Q: The target is a universal stress protein from Bacteroidota, possibly one domain of it, and the binder is a nanobody, numbered sequentially.

Target: MKKVLIALDFDPSAQKIAETGFSFAQRMKAEVTLFHVLANPQHYKLTEHVTIMGFAGRLNTNEELSEKALEPQKISQLFLDKSKHYLGDNHIQTLIGDGDCSEAILKAANKIGAEVIVMGSHSRKWFENTTMGSVTEKVLQNTTIPVLIVPTKKQSKS

Starting design: QVQLQESGGGLVQAGGSLRLSCAASGRTLSDYNVGWFRQAPGKEREFVATVITLLDLTVYADFVKGRFTLSRDNAKNMVYLQMNSLKPEDTAVYYCGALPRNAFSDDAKFVAYWGQGTQVTVSS

Here is the predicted structure of the unmutated complex.
Amino acid sequence: MKKVLIALDFDPSAQKIAETGFSFAQRMKAEVTLFHVLANPQHYKLTEHVTIMGFAGRLNTNEELSEKALEPQKISQLFLDKSKHYLGDNHIQTLIGDGDCSEAILKAANKIGAEVIVMGSHSRKWFENTTMGSVTEKVLQNTTIPVLIVPTKKQSKS
Amino acid sequence: QVQLQESGGGLVQAGGSLRLSCAASGRTLSDYNVGWFRQAPGKEREFVATVITLLDLTVYADFVKGRFTLSRDNAKNMVYLQMNSLKPEDTAVYYCGALPRNAFSDDAKFVAYWGQGTQVTVSS
Repeated sequence: MKKVLIALDFDPSAQKIAETGFSFAQRMKAEVTLFHVLANPQHYKLTEHVTIMGFAGRLNTNEELSEKALEPQKISQLFLDKSKHYLGDNHIQTLIGDGDCSEAILKAANKIGAEVIVMGSHSRKWFENTTMGSVTEKVLQNTTIPVLIVPTKKQSKS
Repeated sequence: QVQLQESGGGLVQAGGSLRLSCAASGRTLSDYNVGWFRQAPGKEREFVATVITLLDLTVYADFVKGRFTLSRDNAKNMVYLQMNSLKPEDTAVYYCGALPRNAFSDDAKFVAYWGQGTQVTVSS
């Protein structure tokens, strides 16, 4: 069975990355793993009334969020679960990594035997102002697995 | 570094066909994902189609809707774009672009090497 790893950040670009990667994986008849690398805990600070569509950087309802608001791994798993439900395929797998982002992505890809890695034009949007090229360049430099680069819009969208 | 040269552009009536060619030199085509982009006057360069060499797979932009076929001839180090059922909206300069074989994208800003372009004009 062919496998595709889709690396998602907890930010608004996640929806386009996941939709593009999932559509591509369906054309390959590949199994999808949604993958997120844990970030700095401050990245996951949320208000009680934040809504998430599975990809956006907001979480929904007091009941879902009250116990998970400060635990990055639980928030990340909720994000991946909602993303999976949005895509509508029960066979989608989820996986969380930690440590250096590019290293975590490559390790996860090898672990699942991924034939394609899907990444955004930027891989992370937290307090380290890292451009898309930093993590994506490192992944490209350190693997022969094909990488689908999904562009995300910068700047305020007109 | 790979050098790319497009050819085969020209003037054609709506409903007609053209075959664009992209000749690669300096490096073998098999080391790259080579595709086609186009740019109409006043617009940004937009994705048309690409090959993903390691998967032997071709990806097309939605607007293509089966009208264009990308192919390659590794022995001649060539990539082709067969364009059928052409519309005036297809009028543009067509560029071939390349990325190393482990990367592909539908955004022109990620393309590493460009050809010089070939003009396609579709008259009504």

How does the nanobody sit?

A: Its CDR3 runs along a target strand, with binder N102 and F104 making backbone hydrogen bonds to target V147 and I149. CDR2 rests against the target's helical F24 and M28 and its loop residue P146. These structures and all the outcomes are computed, so however believable, none is a measurement. Each step makes swaps in the binder's template, the best design so far.

Q: In CDR2, L55 grazes target M28, E115, V116 and P146, while T58 has no steady contact. Does L55R/T58P hurt binding?

A: Yes, predicted binding suffers badly, and no reliable pose emerges. A charge near a greasy patch or a proline constraining the backbone could be responsible.

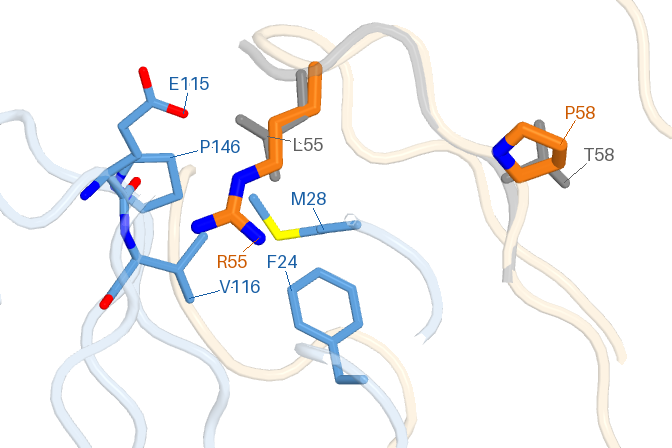
L55R/T58P near target M28, V116 and P146, with old side chains gray, new ones orange and target residues blue. In every panel, a dashed line is a polar contact in that particular model; only those that persist from model to model count as bonds in the text.

Q: Besides pairing with the strand, N102 hydrogen-bonds to target L140's backbone, and F104 packs against target F24 and P146 through L148. What happens with N102W/F104S?

A: Predicted binding drops sharply, leaving the pose uncertain. Losing hydrophobic bulk at 104 is a plausible cause, but the tryptophan may also contribute.

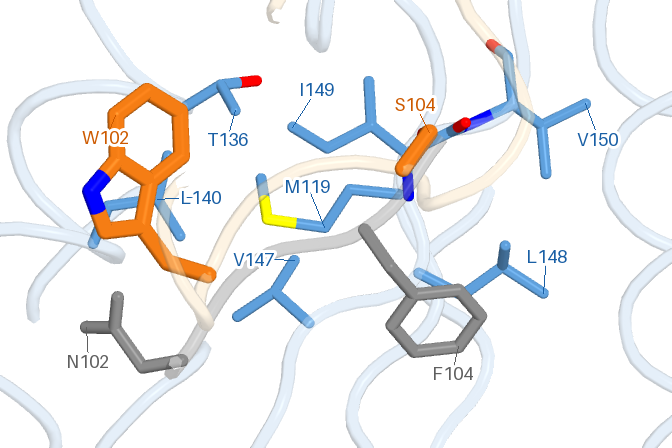
N102W/F104S near target L140, V147 and L148.

Q: Between them, A103 lightly brushes target L140, V147 and I149. Is A103I worth pursuing?

A: No, it is predicted to bind far worse, without a settled pose. A branched side chain may be awkward in this template's loop.

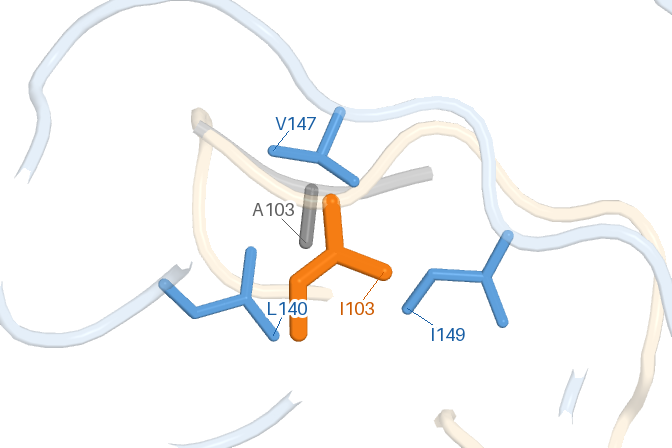
A103I near target L140, V147 and I149.

Q: What would you expect from F104I, replacing the ring that lies on target F24 and the strand?

A: Expect stronger binding, so this becomes the template. I104 leaves target F24 but keeps the other packing and both backbone bonds, although binder S105 loses its hydrogen bond to target I149. Isoleucine favors extended backbones, which may suit the strand pairing.

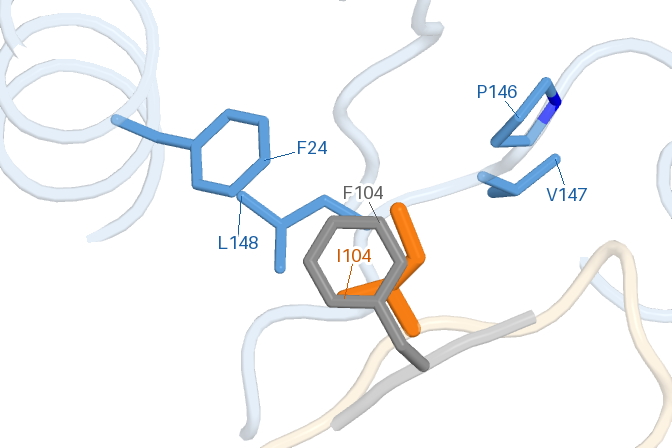
F104I near target F24, P146, V147 and L148.

Q: D107 in CDR3 rests on target P151. Does D107M improve or spoil binding?

A: It spoils predicted binding severely. M107 adds contact with target S121, while binder F110 shifts from S121 to L140. The methionine may be displacing a useful neighbor.

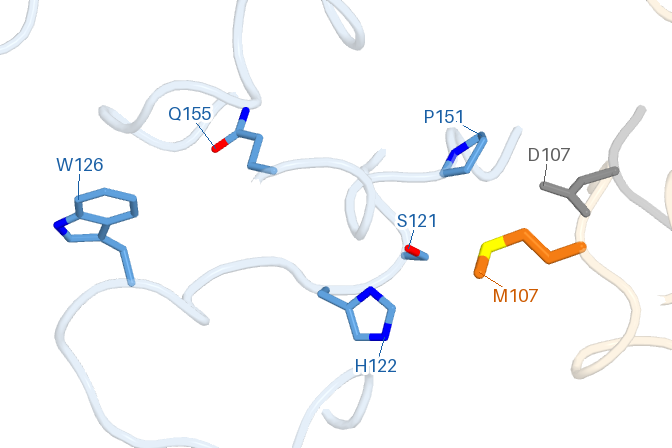
D107M near target S121 and P151.

Q: N102 now hydrogen-bonds to the backbones of target L140, T143 and V147, and touches T144. Does binding rise after N102D?

A: No, it falls steeply in the prediction, with no dependable pose. Aspartate cannot donate side-chain hydrogen bonds, and its charge probably sits poorly beside backbone carbonyls.

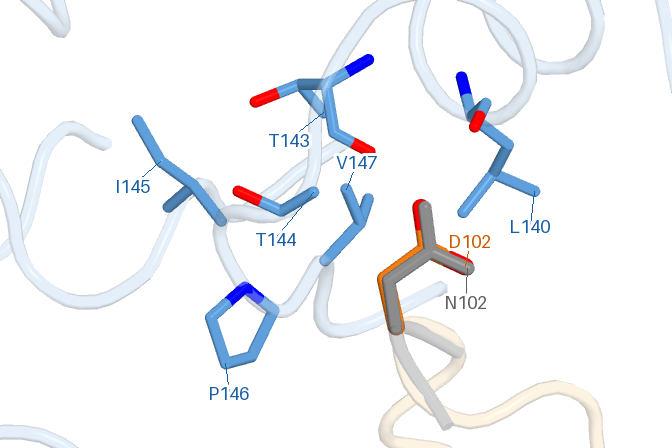
N102D near target L140, T143 and V147.

Q: L54 in CDR2 leans on target P146. Does L54F hurt?

A: Yes, predicted binding is far weaker and the placement uncertain. The ring may be too bulky there.

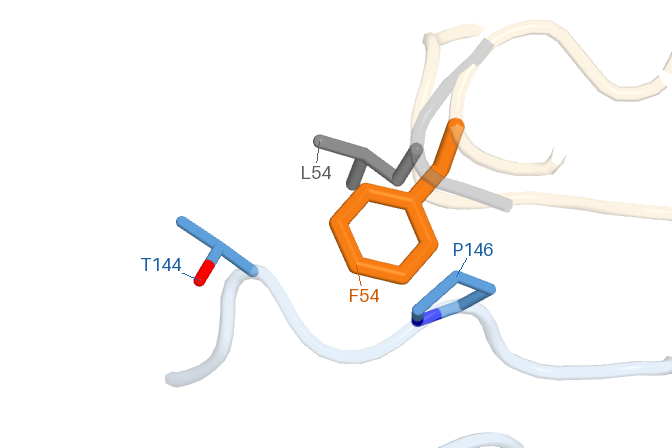
L54F near target T144 and P146.

Q: S105 now just skims target I149. What does S105A do?

A: Predicted binding decreases greatly, and no convincing pose appears. So faint a contact does not explain this.

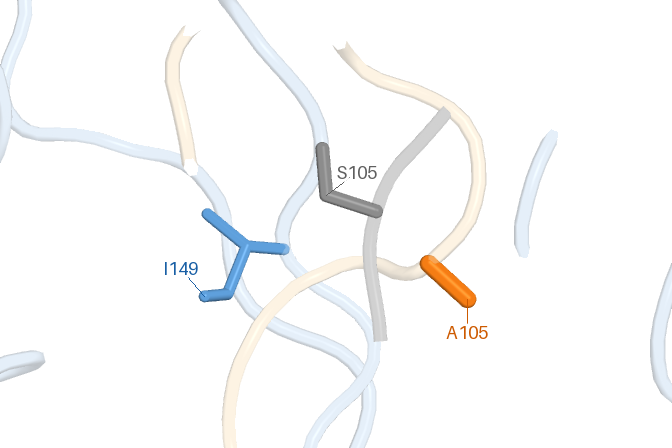
S105A near target I149.

Q: Is A103R worthwhile, where alanine brushes target L140, V147 and I149?

A: No, it is computed to bind much worse, with the pose unresolved. These hydrophobic neighbors probably offer a charge little compensation.

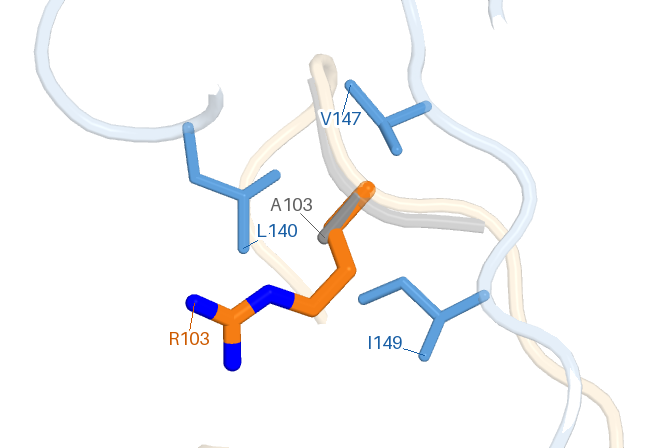
A103R near target L140, V147 and I149.

Q: F110 in CDR3 sits against target S121 and I149. What would you expect from F110Y?

A: Expect weaker binding. Tyrosine keeps both contacts, so the cost may come from partly burying its hydroxyl.

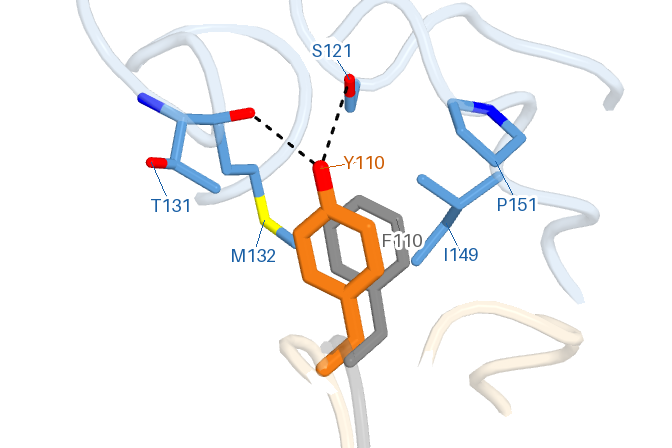
F110Y near target S121, I149 and P151.

Q: Neighboring K109 has no lasting target contact. Does K109E help or harm?

A: It improves predicted binding and is carried forward. E109 meets target R124, and binder P100, A103 and F110 gain contacts with target W126, though N102 leaves T144. Reversing the charge may let this positively charged target loop settle closer.

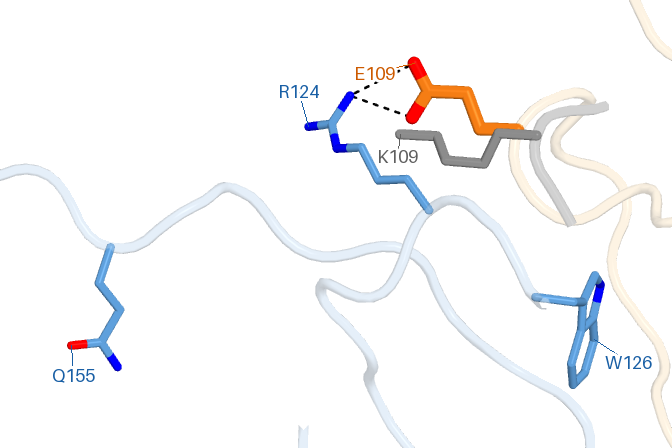
K109E near target R124 and W126.

Q: I52 in CDR2 packs against target F24. Does binding rise with I52V?

A: No, modelled binding falls. Valine loses steady contact with the target, apparently being one carbon too short.

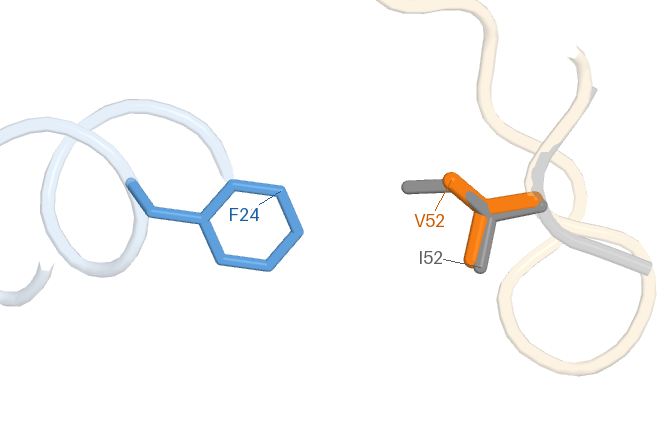
I52V near target F24.

Q: N102 bonds to the backbones of target L140, T143 and V147, while D106 has no steady partner. Does N102R/D106F hurt?

A: No, it is predicted to help, and both swaps join the template. R102 gives up L140, keeps the other bonds and packs on T143. F106 reaches target F24 and L148, plausibly covering hydrophobic surface, but this step cannot divide the credit.

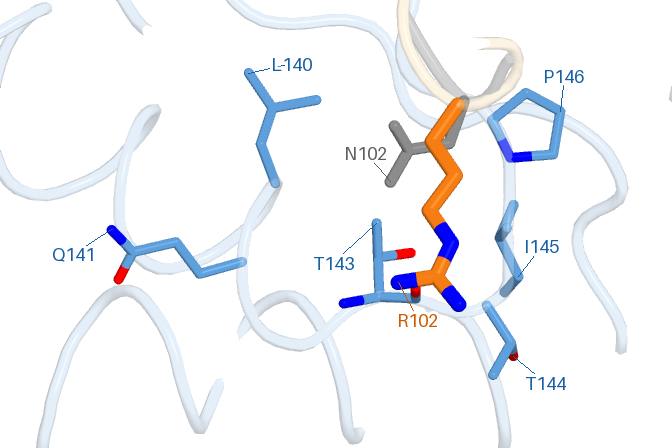
N102R near target L140 and T143.

Q: S105 still skims target I149. What happens with S105A on this template?

A: Predicted binding stays put, so serine remains. Alanine makes the same faint contact. The swap was very costly earlier, so the added contacts elsewhere may now cushion it.

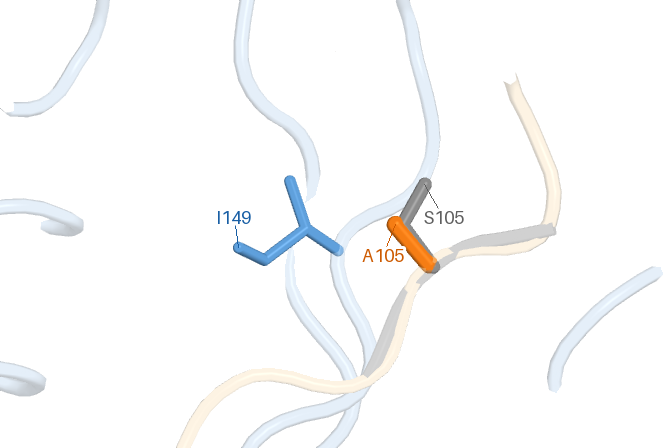
S105A near target I149.

Q: L99 in CDR3 touches target W126. F110 bonds to W126 through the backbone and packs on target S121, R124, I149 and P151. Is L99I/F110Q worth pursuing?

A: No, predicted binding is far poorer, with no trustworthy pose. Losing the well-surrounded ring is a likely cause, though L99I is not tested alone.

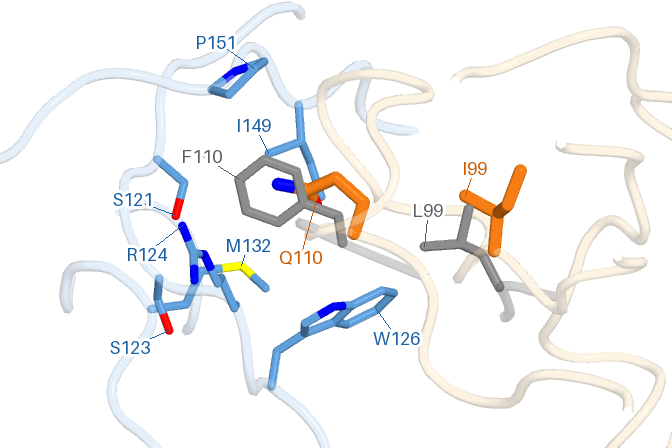
L99I/F110Q near target S121, W126 and I149.

Q: P100 rests on target W126, and A103 grazes W126, L140, V147 and I149. What would you expect from P100Y/A103I?

A: Expect roughly unchanged binding, so the template stands. Both positions lose W126, and binder I104 gains target F24 and V116 while F106 loses L148, among other shifts. Gains and losses may cancel. Isoleucine at 103 is evidently tolerable in this setting.

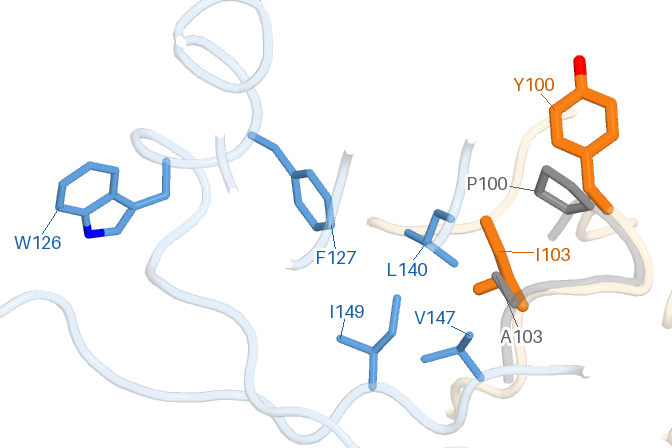
P100Y/A103I near target W126, L140 and V147.

Q: Does S105Y improve or spoil binding, given serine's light touch on target I149?

A: It spoils predicted binding heavily. Y105 packs on I149, but binder F110 loses both I149 and S121, suggesting that the rings compete for space.

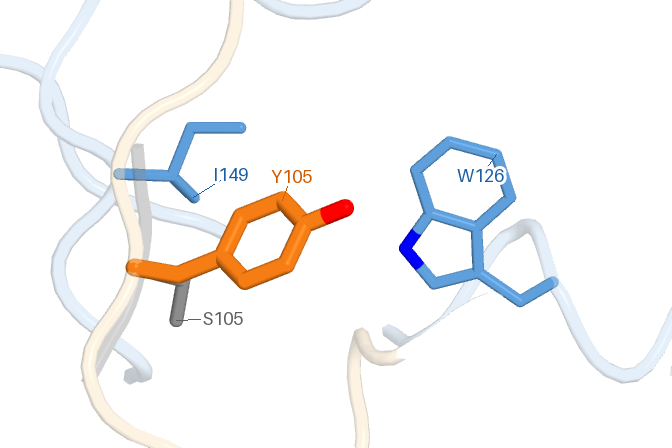
S105Y near target W126 and I149.

Q: R102 packs on target T143 and bonds to the backbones of T143 and V147. Does binding rise after R102Q?

A: No, the prediction stays flat, and arginine is kept. Glutamine loses the T143 bond but retains the rest. Positive charge therefore seems dispensable, hinting that F106 mattered in the earlier pair.

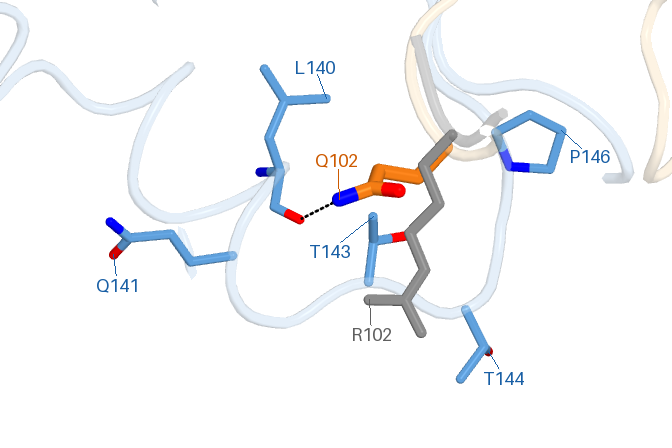
R102Q near target L140 and T143.

Q: Which design is best overall?

A: The one carrying N102R/F104I/D106F/K109E. It is predicted to bind far better than the start, with a confidently modelled interface.

Final design: QVQLQESGGGLVQAGGSLRLSCAASGRTLSDYNVGWFRQAPGKEREFVATVITLLDLTVYADFVKGRFTLSRDNAKNMVYLQMNSLKPEDTAVYYCGALPRRAISFDAEFVAYWGQGTQVTVSS

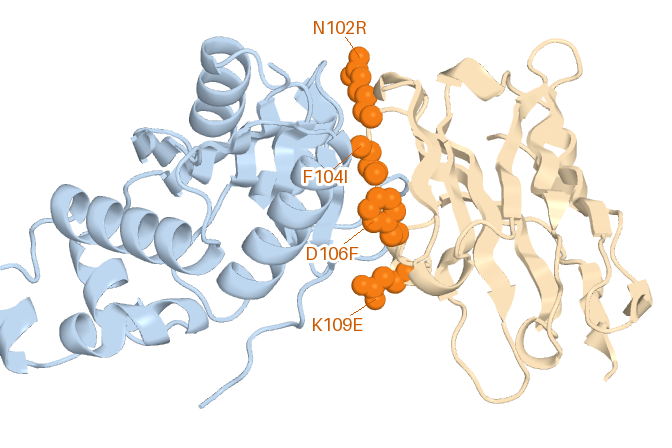
The final complex, with the target pale blue, the binder pale orange and side chains that differ from the start as orange spheres.

Q: What does this target want from a binder?

A: The predictions favor backbone pairing with target V147 and I149, through binder 102 and 104, flanked by hydrophobic packing. They prefer isoleucine at 104 and accept arginine or glutamine at 102, alongside a phenylalanine at 106 that covers target F24 and L148. Near the target's R124 and W126 loop, they favor glutamate at 109 and phenylalanine at 110. CDR2 does best keeping I52 on target F24 and L54 on P146.

They disfavor aspartate at 102, arginine at 103, methionine at 107, tyrosine at 105 or 110, a shorter side chain at 52 and a ring at 54. Small residues are the safer choice at 103 and 105, where tolerance depends on the rest of the loop.